# Minibinder design against an Actinomycetes carrier domain-containing protein

The target is a carrier domain-containing protein from Actinomycetes.

Target sequence: MVSGNDPVPAGGRARMPRTEVERRIAAVWTDVLGVARIGLDDGFFALGGNSLQAVRVAARLAAQGLPATAGHLFNAPTVAELATELTASPEPDIPRLPRIPRTRP

Starting minibinder sequence: QSDSMIYPEFVLNAEFILMNIKDAEVAKERIREIAVEYAGMVKSERTRRDIRQFKEDILELVDEEAAERAANQ

Modelled complex:
């Protein structure tokens, strides 16, 4: 673990959030995970995120007008990947409605 | 089919309920219902336990989101 004056990772400086979308993602992840200095290539689950926290992140991003779901994090787990998914194409209505609720007549 | 597919499907359906049913008590009841159904589909006790734990956790999140909405308007 690099500590104190955090040295740059191999390959130069950590890729830090630059776009507004990237910065918003990193800020939400920082708040939810309690981890500072989130770079573009940091993975949500590699940072210790779990499924509930993925839902928390998605809910907060959606409240900010970034239509994220936990599914985005499962499939695009880095800040950079998520930012690309959210800016390139908002996730449309996914036909993922519970097929289970029909068990109530 | 496999437990590795069932658990994420449960999570995503619970998320959908959280995001789309604004009445917290209705959302929680729906989440409890699907938690029972998905727990019945999985083969491993480990995954069944994970479903129950996530259910408990997301019920708390439903209440948190409702409280935040009340505080903001």
């Amino acid at each position: 673990m690099v500590s104190g004056n955090d040295p740059v990772p191999a390959g130069g400086r950590a890729r830090m959030p630059r776009t507004e979308v990237e910065r918003r993602i990193a800020a939400v992840w920082t708040d939810v995970l309690g981890v500072a200095r989130i770079g573009l290539d940091d993975g949500f689950f590699a940072l210790g995120g779990n499924s509930l926290q993925a839902v928390r992140v998605a809910a907060r991003l959606a409240a900010q007008g970034l239509p994220a779901t936990a599914g985005h994090l499962f499939n695009a787990p880095t800040v950079a990947e998520l930012a690309t998914e959210l800016t390139a194409s908002p996730e449309p209505d996914i036909p993922r409605l519970p097929r289970i609720p029909r068990t109530r007549p | 089919q496999s437990d590795s597919m069932i658990y994420p499907e449960f999570v995503l359906n619970a998320e959908f309920i959280l995001m789309n049913i604004k009445d917290a008590e209705v959302a929680k009841e729906r989440i409890r219902e699907i938690a029972v159904e998905y727990a019945g589909m999985v083969k491993s006790e480990r995954t069944r336990r994970d479903i129950r734990q996530f259910k408990e956790d997301i019920l708390e999140l439903v209440d948190e989101e409702a409280a935040e909405r009340a505080a903001n308007q």

All structures and changes in binding described here come from computational prediction, and none is a laboratory measurement.

## 1. Tyr7 to Thr, Phe16 to Ala, Met19 to Gln

These substitutions lie in the binder's first helix, where Tyr7 rests against target Ser51, Phe16 against Leu97 and Met19 against Ala58. The mutant comes out behind the starting design in the prediction.

Thr7 makes no lasting contact, Ala16 only grazes target Arg99, and Gln19 hydrogen bonds to the backbone of target Ala68. The binder shifts, and its Phe54 leaves target Val55. Removing two aromatic rings may cost more than the hydrogen bond returns.

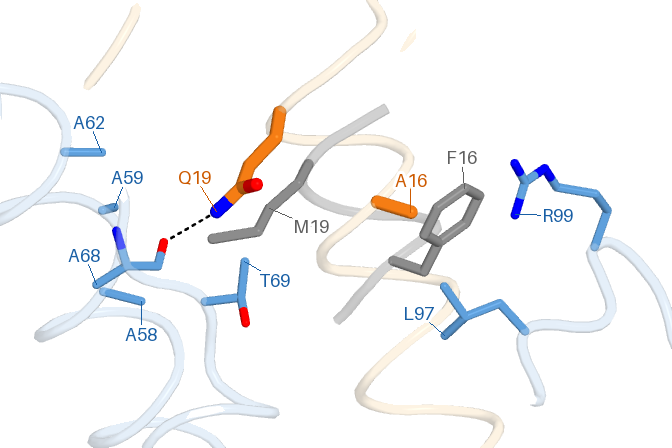
Met19 to Gln and Phe16 to Ala near target Ala58, Ala68, Leu97 and Arg99, with old side chains gray, new ones orange and target residues blue. Throughout, dashed lines are the polar contacts of just the one model drawn; the description keeps to bonds found in a majority of the models.

## 2. Asn13 to Thr, Glu33 to Phe, Phe54 to Tyr

Binder Phe54, in the third helix, packs against target Ser51, Leu52 and Val55. Asn13 in the first helix just reaches target Leu97, and Glu33 in the second has no regular partner. This mutant is far inferior by the score.

No reliable binding arrangement emerges. The added hydroxyl at 54 may suit a largely nonpolar patch poorly, though the other substitutions could also be responsible.

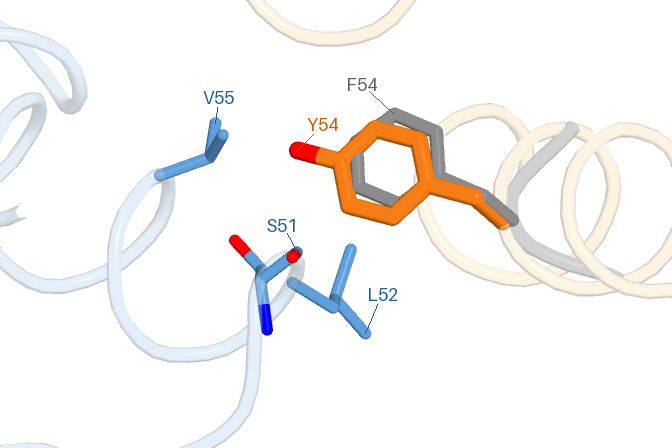
Phe54 to Tyr, overlaid on the earlier pose, beside target Ser51, Leu52 and Val55.

## 3. Asp57 to Asn, Leu61 to Gln

On the binder's third helix, Asp57 lies against target Leu52 and Leu61 against target Arg56. The modelled interaction gets much weaker.

The binder cannot be placed with confidence. Gln may be too polar to replace leucine along the arginine's hydrocarbon stem, and Asn removes a negative charge from the same neighborhood.

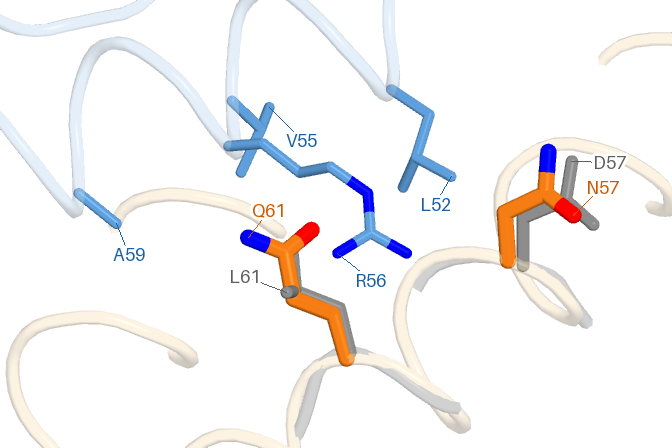
Leu61 to Gln and Asp57 to Asn, superimposed on the earlier pose, near target Leu52, Val55 and Arg56.

## 4. Asn13 to Gln, Glu37 to Gln

Binder Asn13 brushes target Leu97, while Glu37 in the second helix has no consistent contact. The score is essentially unchanged, and the starting design stays.

The pose moves, and neither glutamine engages the target. Mild polar exchanges appear to be tolerated at these peripheral positions.

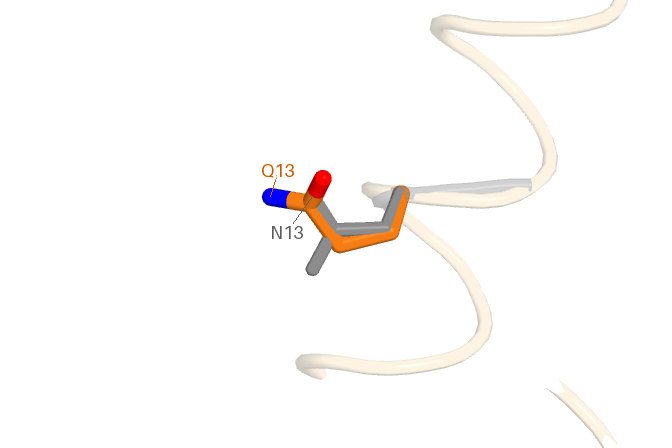
Asn13 to Gln, with the old binder overlaid on the new pose and no target residue close enough to draw.

## 5. Val11 to Ala, Arg30 to Leu, Ile58 to Leu

Val11 in the binder's first helix sits against target Ser51 and Phe74. Ile58 in the third lightly touches target Leu52 and Val55, and Arg30 in the second has no steady partner. The substitutions are predicted to destabilize the complex greatly.

The model finds no convincing pose. Alanine could leave a gap beside target Phe74, but its effect cannot be separated from those of the two leucines.

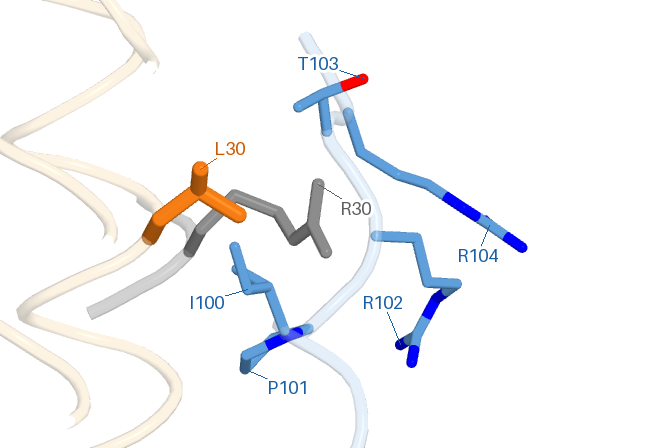
Arg30 to Leu, shown with target Ile100 through Arg104.

## 6. Tyr7 to Gln, Leu12 to Arg, Asn13 to Phe

In the binder's first helix, Tyr7 contacts target Ser51, Leu12 nestles against Ala70 and Phe74, and Asn13 skims Leu97. The mutant falls far behind in the prediction.

Its placement on the target is uncertain. One plausible cause is the charge of Arg12, which the nonpolar Ala70 and Phe74 side chains would accommodate poorly.

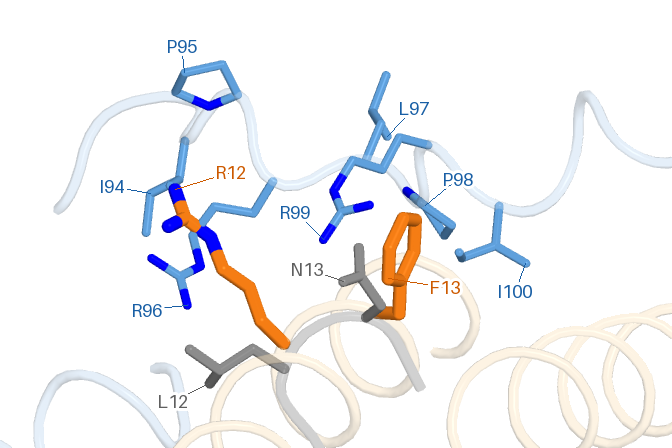
Leu12 to Arg and Asn13 to Phe, laid over the earlier pose, near target Ile94 through Ile100.

## 7. Leu12 to Tyr, Glu15 to Leu, Glu64 to Trp

Binder Leu12 contacts target Ala70 and Phe74. One turn along, Glu15 lies against target Val55, Thr69 and Ala70 and hydrogen bonds to the Ala70 backbone. Glu64, in the third helix, forms a salt bridge with target Arg56. The mutant is predicted to weaken binding sharply.

No dependable pose results. Leucine's side chain cannot accept a hydrogen bond and tryptophan cannot form a salt bridge, so the loss of both polar anchors is a likely explanation.

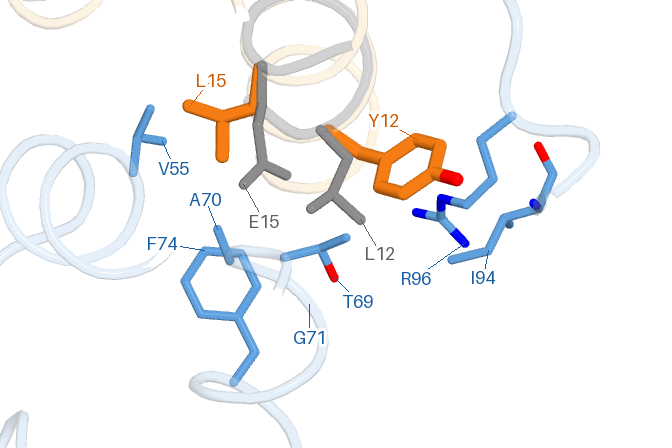
Leu12 to Tyr and Glu15 to Leu, overlaid on the earlier pose, near target Val55, Thr69, Ala70 and Phe74.

## 8. Glu9 to Asp, Glu15 to Asp

Two acidic side chains in the binder's first helix are shortened. Glu9 grazes target Arg99, while Glu15 meets Val55, Thr69 and Ala70 and bonds to the Ala70 backbone. The result is inferior by the score.

Asp15 keeps the hydrogen bond and the packing against Val55 and Ala70, but loses Thr69. Asp9 has no stable contact, the pose shifts, and binder Phe54 parts from target Val55. The shorter side chains may leave the interface less filled in this setting.

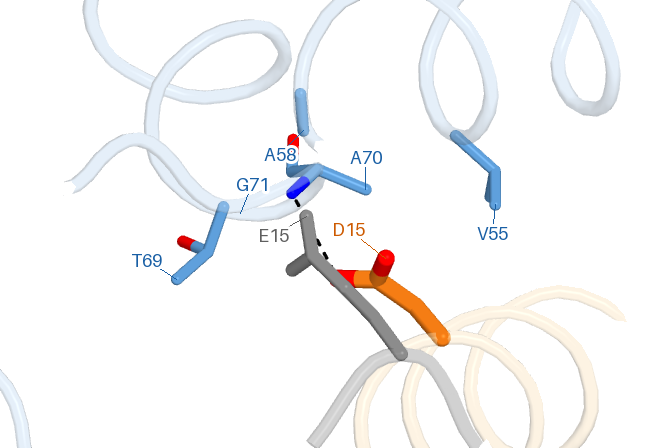
Glu15 to Asp among target Val55, Ala58, Thr69, Ala70 and Gly71.

## 9. Glu15 to Asp, Glu60 to Asp

Binder Glu15, the partner of target Val55, Thr69 and Ala70, is shortened along with Glu60, a third-helix residue with no regular target contact. The modelled interaction gets weaker.

Asp15 again keeps the Ala70 hydrogen bond without reaching Thr69, and binder Phe54 again loses target Val55. Asp60 stays out of contact. The repetition suggests that Asp15 subtly changes the packing around Val55, at a cost while the surrounding residues remain as they are.

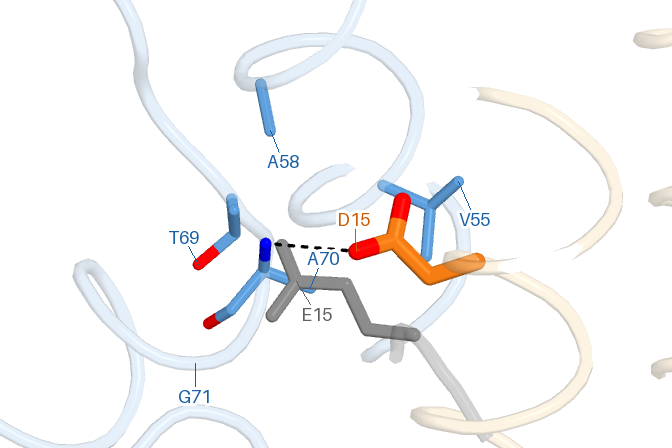
Glu15 to Asp, drawn with target Val55, Thr69 and Ala70.

## 10. Glu9 to Lys, Asn13 to Gln, Glu15 to His

Binder Glu9 and Asn13 lightly touch target Arg99 and Leu97 respectively, and Glu15 bonds to the target's Ala70 backbone. Together the substitutions are predicted to destabilize the complex severely.

The binder has no well-defined position. Gln13 was tolerated in mutant 4, which points toward the other two: His15 may fit the backbone site poorly, and Lys9 could repel target Arg99.

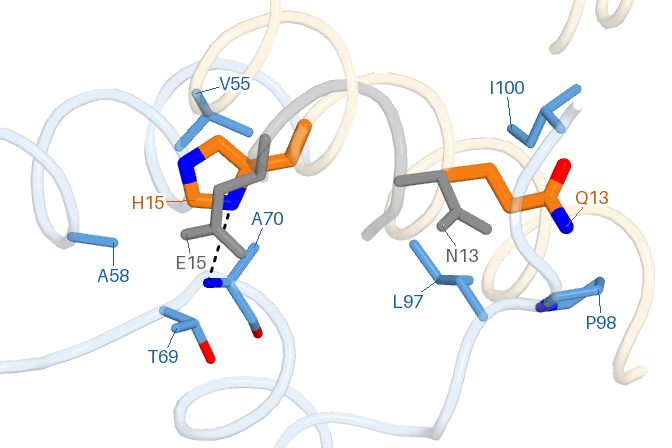
Glu15 to His and Asn13 to Gln near target Val55, Thr69, Ala70 and Leu97.

## 11. Ile17 to Arg, Leu61 to Ile

Ile17 in the binder's first helix has no persistent target contact, and Leu61 in the third leans on target Arg56. This mutant comes out behind in the prediction.

Ile61 packs against target Leu52 as well as Arg56, and Arg17 brushes target Ile100 and Pro101. The pose shifts, binder Phe54 loses target Val55, and binder Arg30 ends up close to target Arg104. Repulsion between those arginines may offset the added packing.

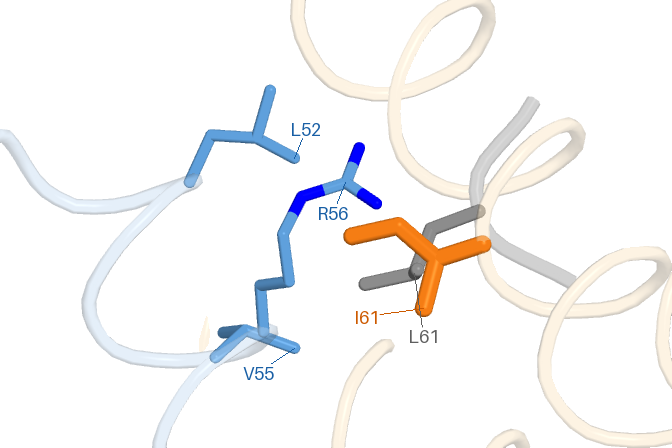
Leu61 to Ile beside target Leu52, Val55 and Arg56.

## 12. Asn13 to Asp, Asp57 to His

Binder Asn13 makes glancing contact with target Leu97, and Asp57 rests on target Leu52. The pair is predicted to weaken binding greatly.

No trustworthy pose is found. As in mutant 3, a steep drop accompanies the replacement of Asp57. Its size or charge may matter, although neither mutant changes it alone.

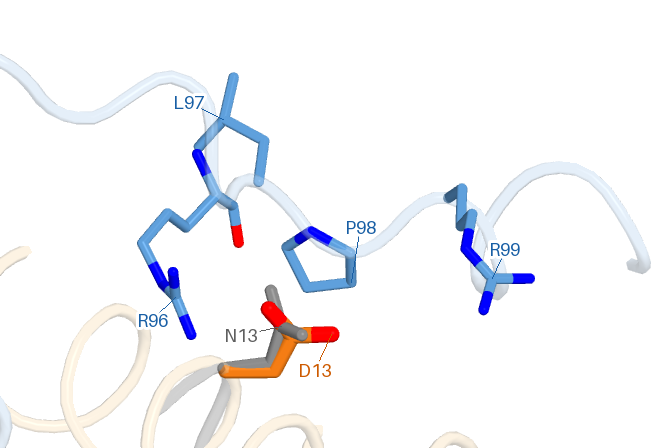
Asn13 to Asp, superimposed on the earlier pose, near target Arg96 through Arg99.

## 13. Glu15 to Asp, Met19 to Gln, Ile58 to Met

Binder Glu15 contacts target Val55, Thr69 and Ala70, Met19 lies on target Ala58, and Ile58 only just reaches target Leu52 and Val55. The mutant is far superior by the score and becomes the best design so far, with all three substitutions carried forward.

Asp15 retains its hydrogen bond to target Ala70, and Gln19 adds one to the Ala68 backbone in the same loop. Met58 packs properly against target Leu52 and Val55, while binder Phe54 gives up Val55.

Asp15 and Gln19 each appeared in inferior mutants, so context evidently matters. Flexible, unbranched methionine may fill the space around Val55 and let the loop hydrogen bonds pay off, but no mutant isolates its contribution.

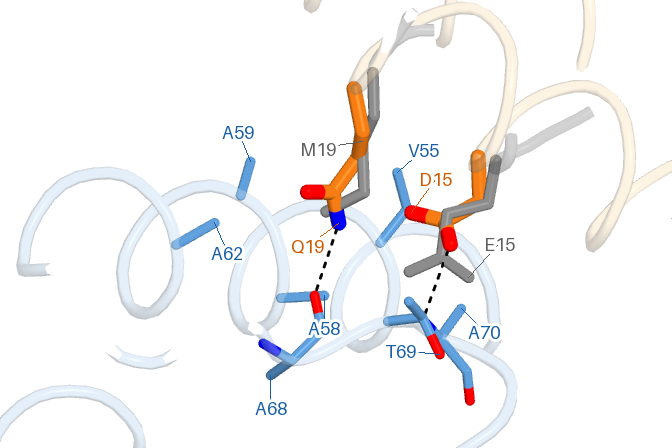
Glu15 to Asp and Met19 to Gln near target Val55, Ala58, Ala68, Thr69 and Ala70.

## 14. Glu37 to Tyr, Met58 to Tyr

In the best design so far, Met58 packs against target Leu52 and Val55, and Glu37 has no lasting partner. The modelled interaction gets far weaker.

The mutant lacks a credible pose. A rigid ring with a polar tip may not fit where methionine can bend around the target's side chains, though Tyr37 could contribute.

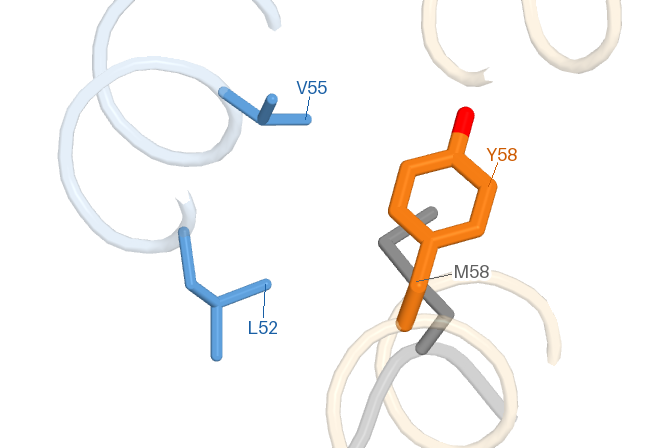
Met58 to Tyr next to target Leu52 and Val55.

## 15. Glu9 to Gln, Leu12 to Val, Gln19 to Tyr

Binder Glu9 now rests on target Pro98, Leu12 on Ala70, Phe74 and Pro98, and Gln19 bonds to the target's Ala68 backbone. The mutant comes out far behind the best design so far in the prediction.

Gln9 loses contact, Val12 merely skims target Gly71, Phe74 and Leu97, and Tyr19 grazes target Pro92 without the hydrogen bond. Binder Asn13 also leaves target Pro98, and Met58 leaves Leu52. Valine seems too short for its patch, and the missing bond probably compounds the loss.

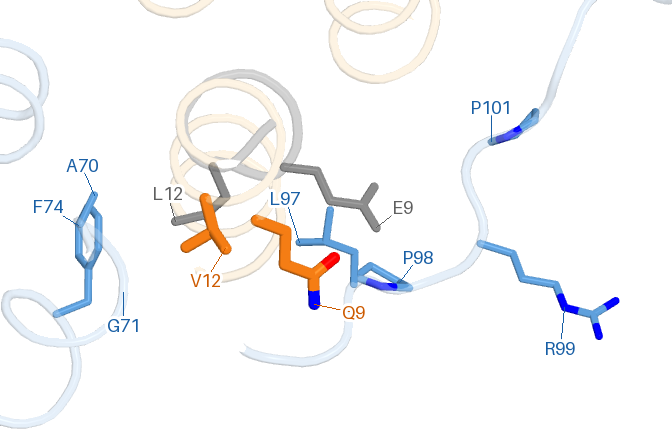
Leu12 to Val and Glu9 to Gln near target Ala70, Phe74, Leu97 and Pro98.

## 16. Asp15 to Asn, Tyr38 to Asn, Met58 to Glu

Binder Asp15 hydrogen bonds to the backbone of target Ala70, and Tyr38 in the second helix to that of target Arg99. Met58 covers target Leu52 and Val55. The mutant is predicted to destabilize the complex markedly.

The model cannot settle on a pose. Glu58 would bring a charge onto a hydrophobic surface, and both asparagines could disturb hydrogen bonds, so several causes are possible.

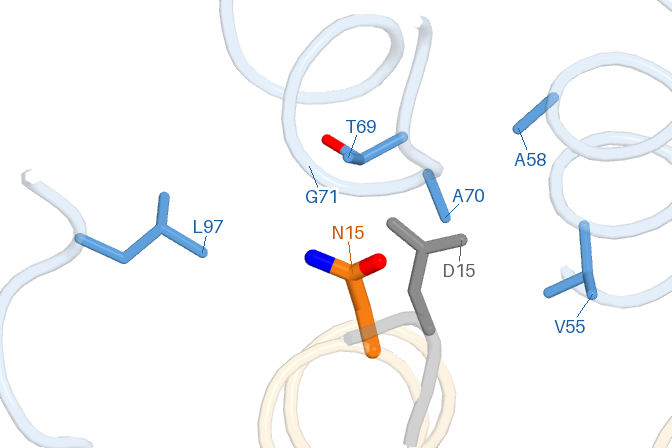
Asp15 to Asn among target Val55, Thr69, Ala70 and Gly71.

## 17. Leu12 to Phe, Leu18 to Phe

In the binder's first helix, Leu12 packs against target Ala70, Phe74 and Pro98, and Leu18 lightly touches Val55 and Ala59. Predicted binding stays about level, and neither substitution is kept.

Phe12 retains leucine's partners and adds target Gly71. Phe18 packs more fully against Val55 and Ala59, and binder Leu61 gains target Leu52. There is apparently room for larger nonpolar side chains, but the contacts do not explain the lack of benefit.

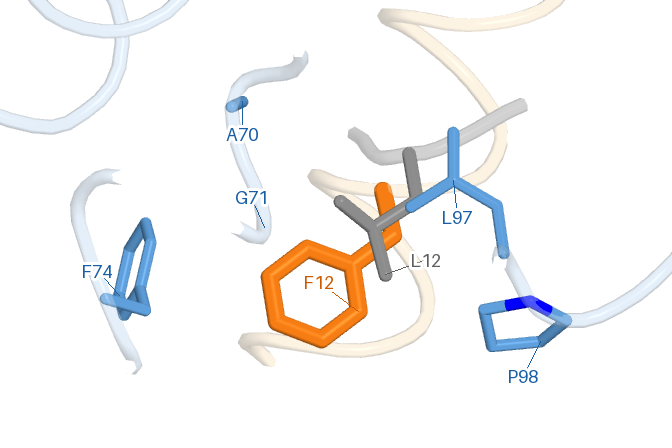
Leu12 to Phe beside target Ala70, Gly71, Phe74 and Pro98.

## 18. Pro8 to Arg, Ile34 to Lys

Pro8 in the binder's first helix has no steady target contact, and Ile34 in the second brushes target Ile100. The mutant is predicted to strengthen binding, and both substitutions are carried forward.

Arg8 lies against target Phe74, while Lys34 makes no regular contact. The pose shifts, with binder Leu61 gaining target Leu52 and Asn13 leaving Pro98. Arginine can pair with an aromatic ring through its long stem or charged end, which may explain the gain, though Lys34 could also play a part.

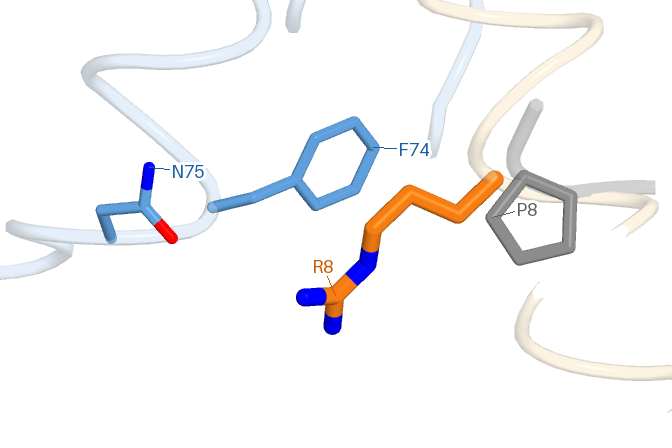
Pro8 to Arg beside target Phe74 and Asn75.

## The final design and what the target favors

Mutant 18 is the best design overall. It is far superior to the start by the score, and its interface is predicted with confidence. It carries Pro8 to Arg, Glu15 to Asp, Met19 to Gln, Ile34 to Lys and Ile58 to Met.

Final sequence: QSDSMIYREFVLNADFILQNIKDAEVAKERIREKAVEYAGMVKSERTRRDIRQFKEDMLELVDEEAAERAANQ

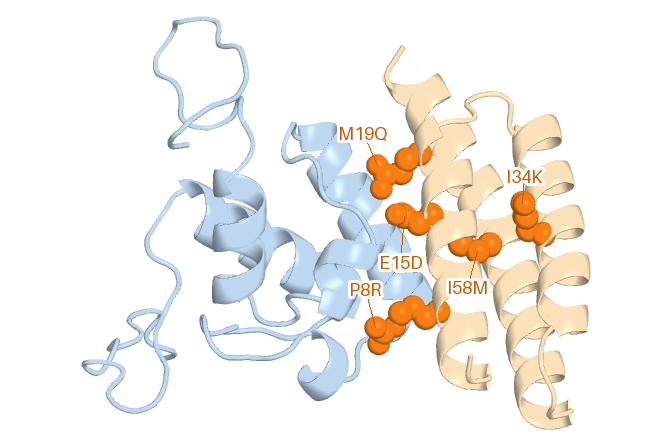
The final complex, with the target pale blue, the binder pale orange and side chains that differ from the start as orange spheres.

The predictions favor a binder whose first and third helices carry the interface. In the first, nonpolar Val11 covers target Ser51 and Phe74, Leu12 covers Ala70 and Phe74, and Arg8 adds to the Phe74 contact. Position 12 appears to suit leucine or phenylalanine. Hydrogen bonds to the target backbone come from Asp15, at Ala70, and Gln19, at Ala68, a pair favored in the company of Met58.

In the third helix, the predictions favor hydrophobic Phe54, Met58 and Leu61 over the target surface around Leu52 and Val55, with flexible methionine the best choice seen at 58. Acidic residues flank them: Asp57 against target Leu52, and Glu64 in a salt bridge with Arg56.

The predictions disfavor mutants that shrink binder positions 11 or 12, put charged or polar groups at 12, 54, 58 or 61, or remove the acids at 15, 57 or 64. Positive charge near the target's C-terminal arginines may also be worth avoiding. Because substitutions were always made in groups, these preferences are inferences about individual positions.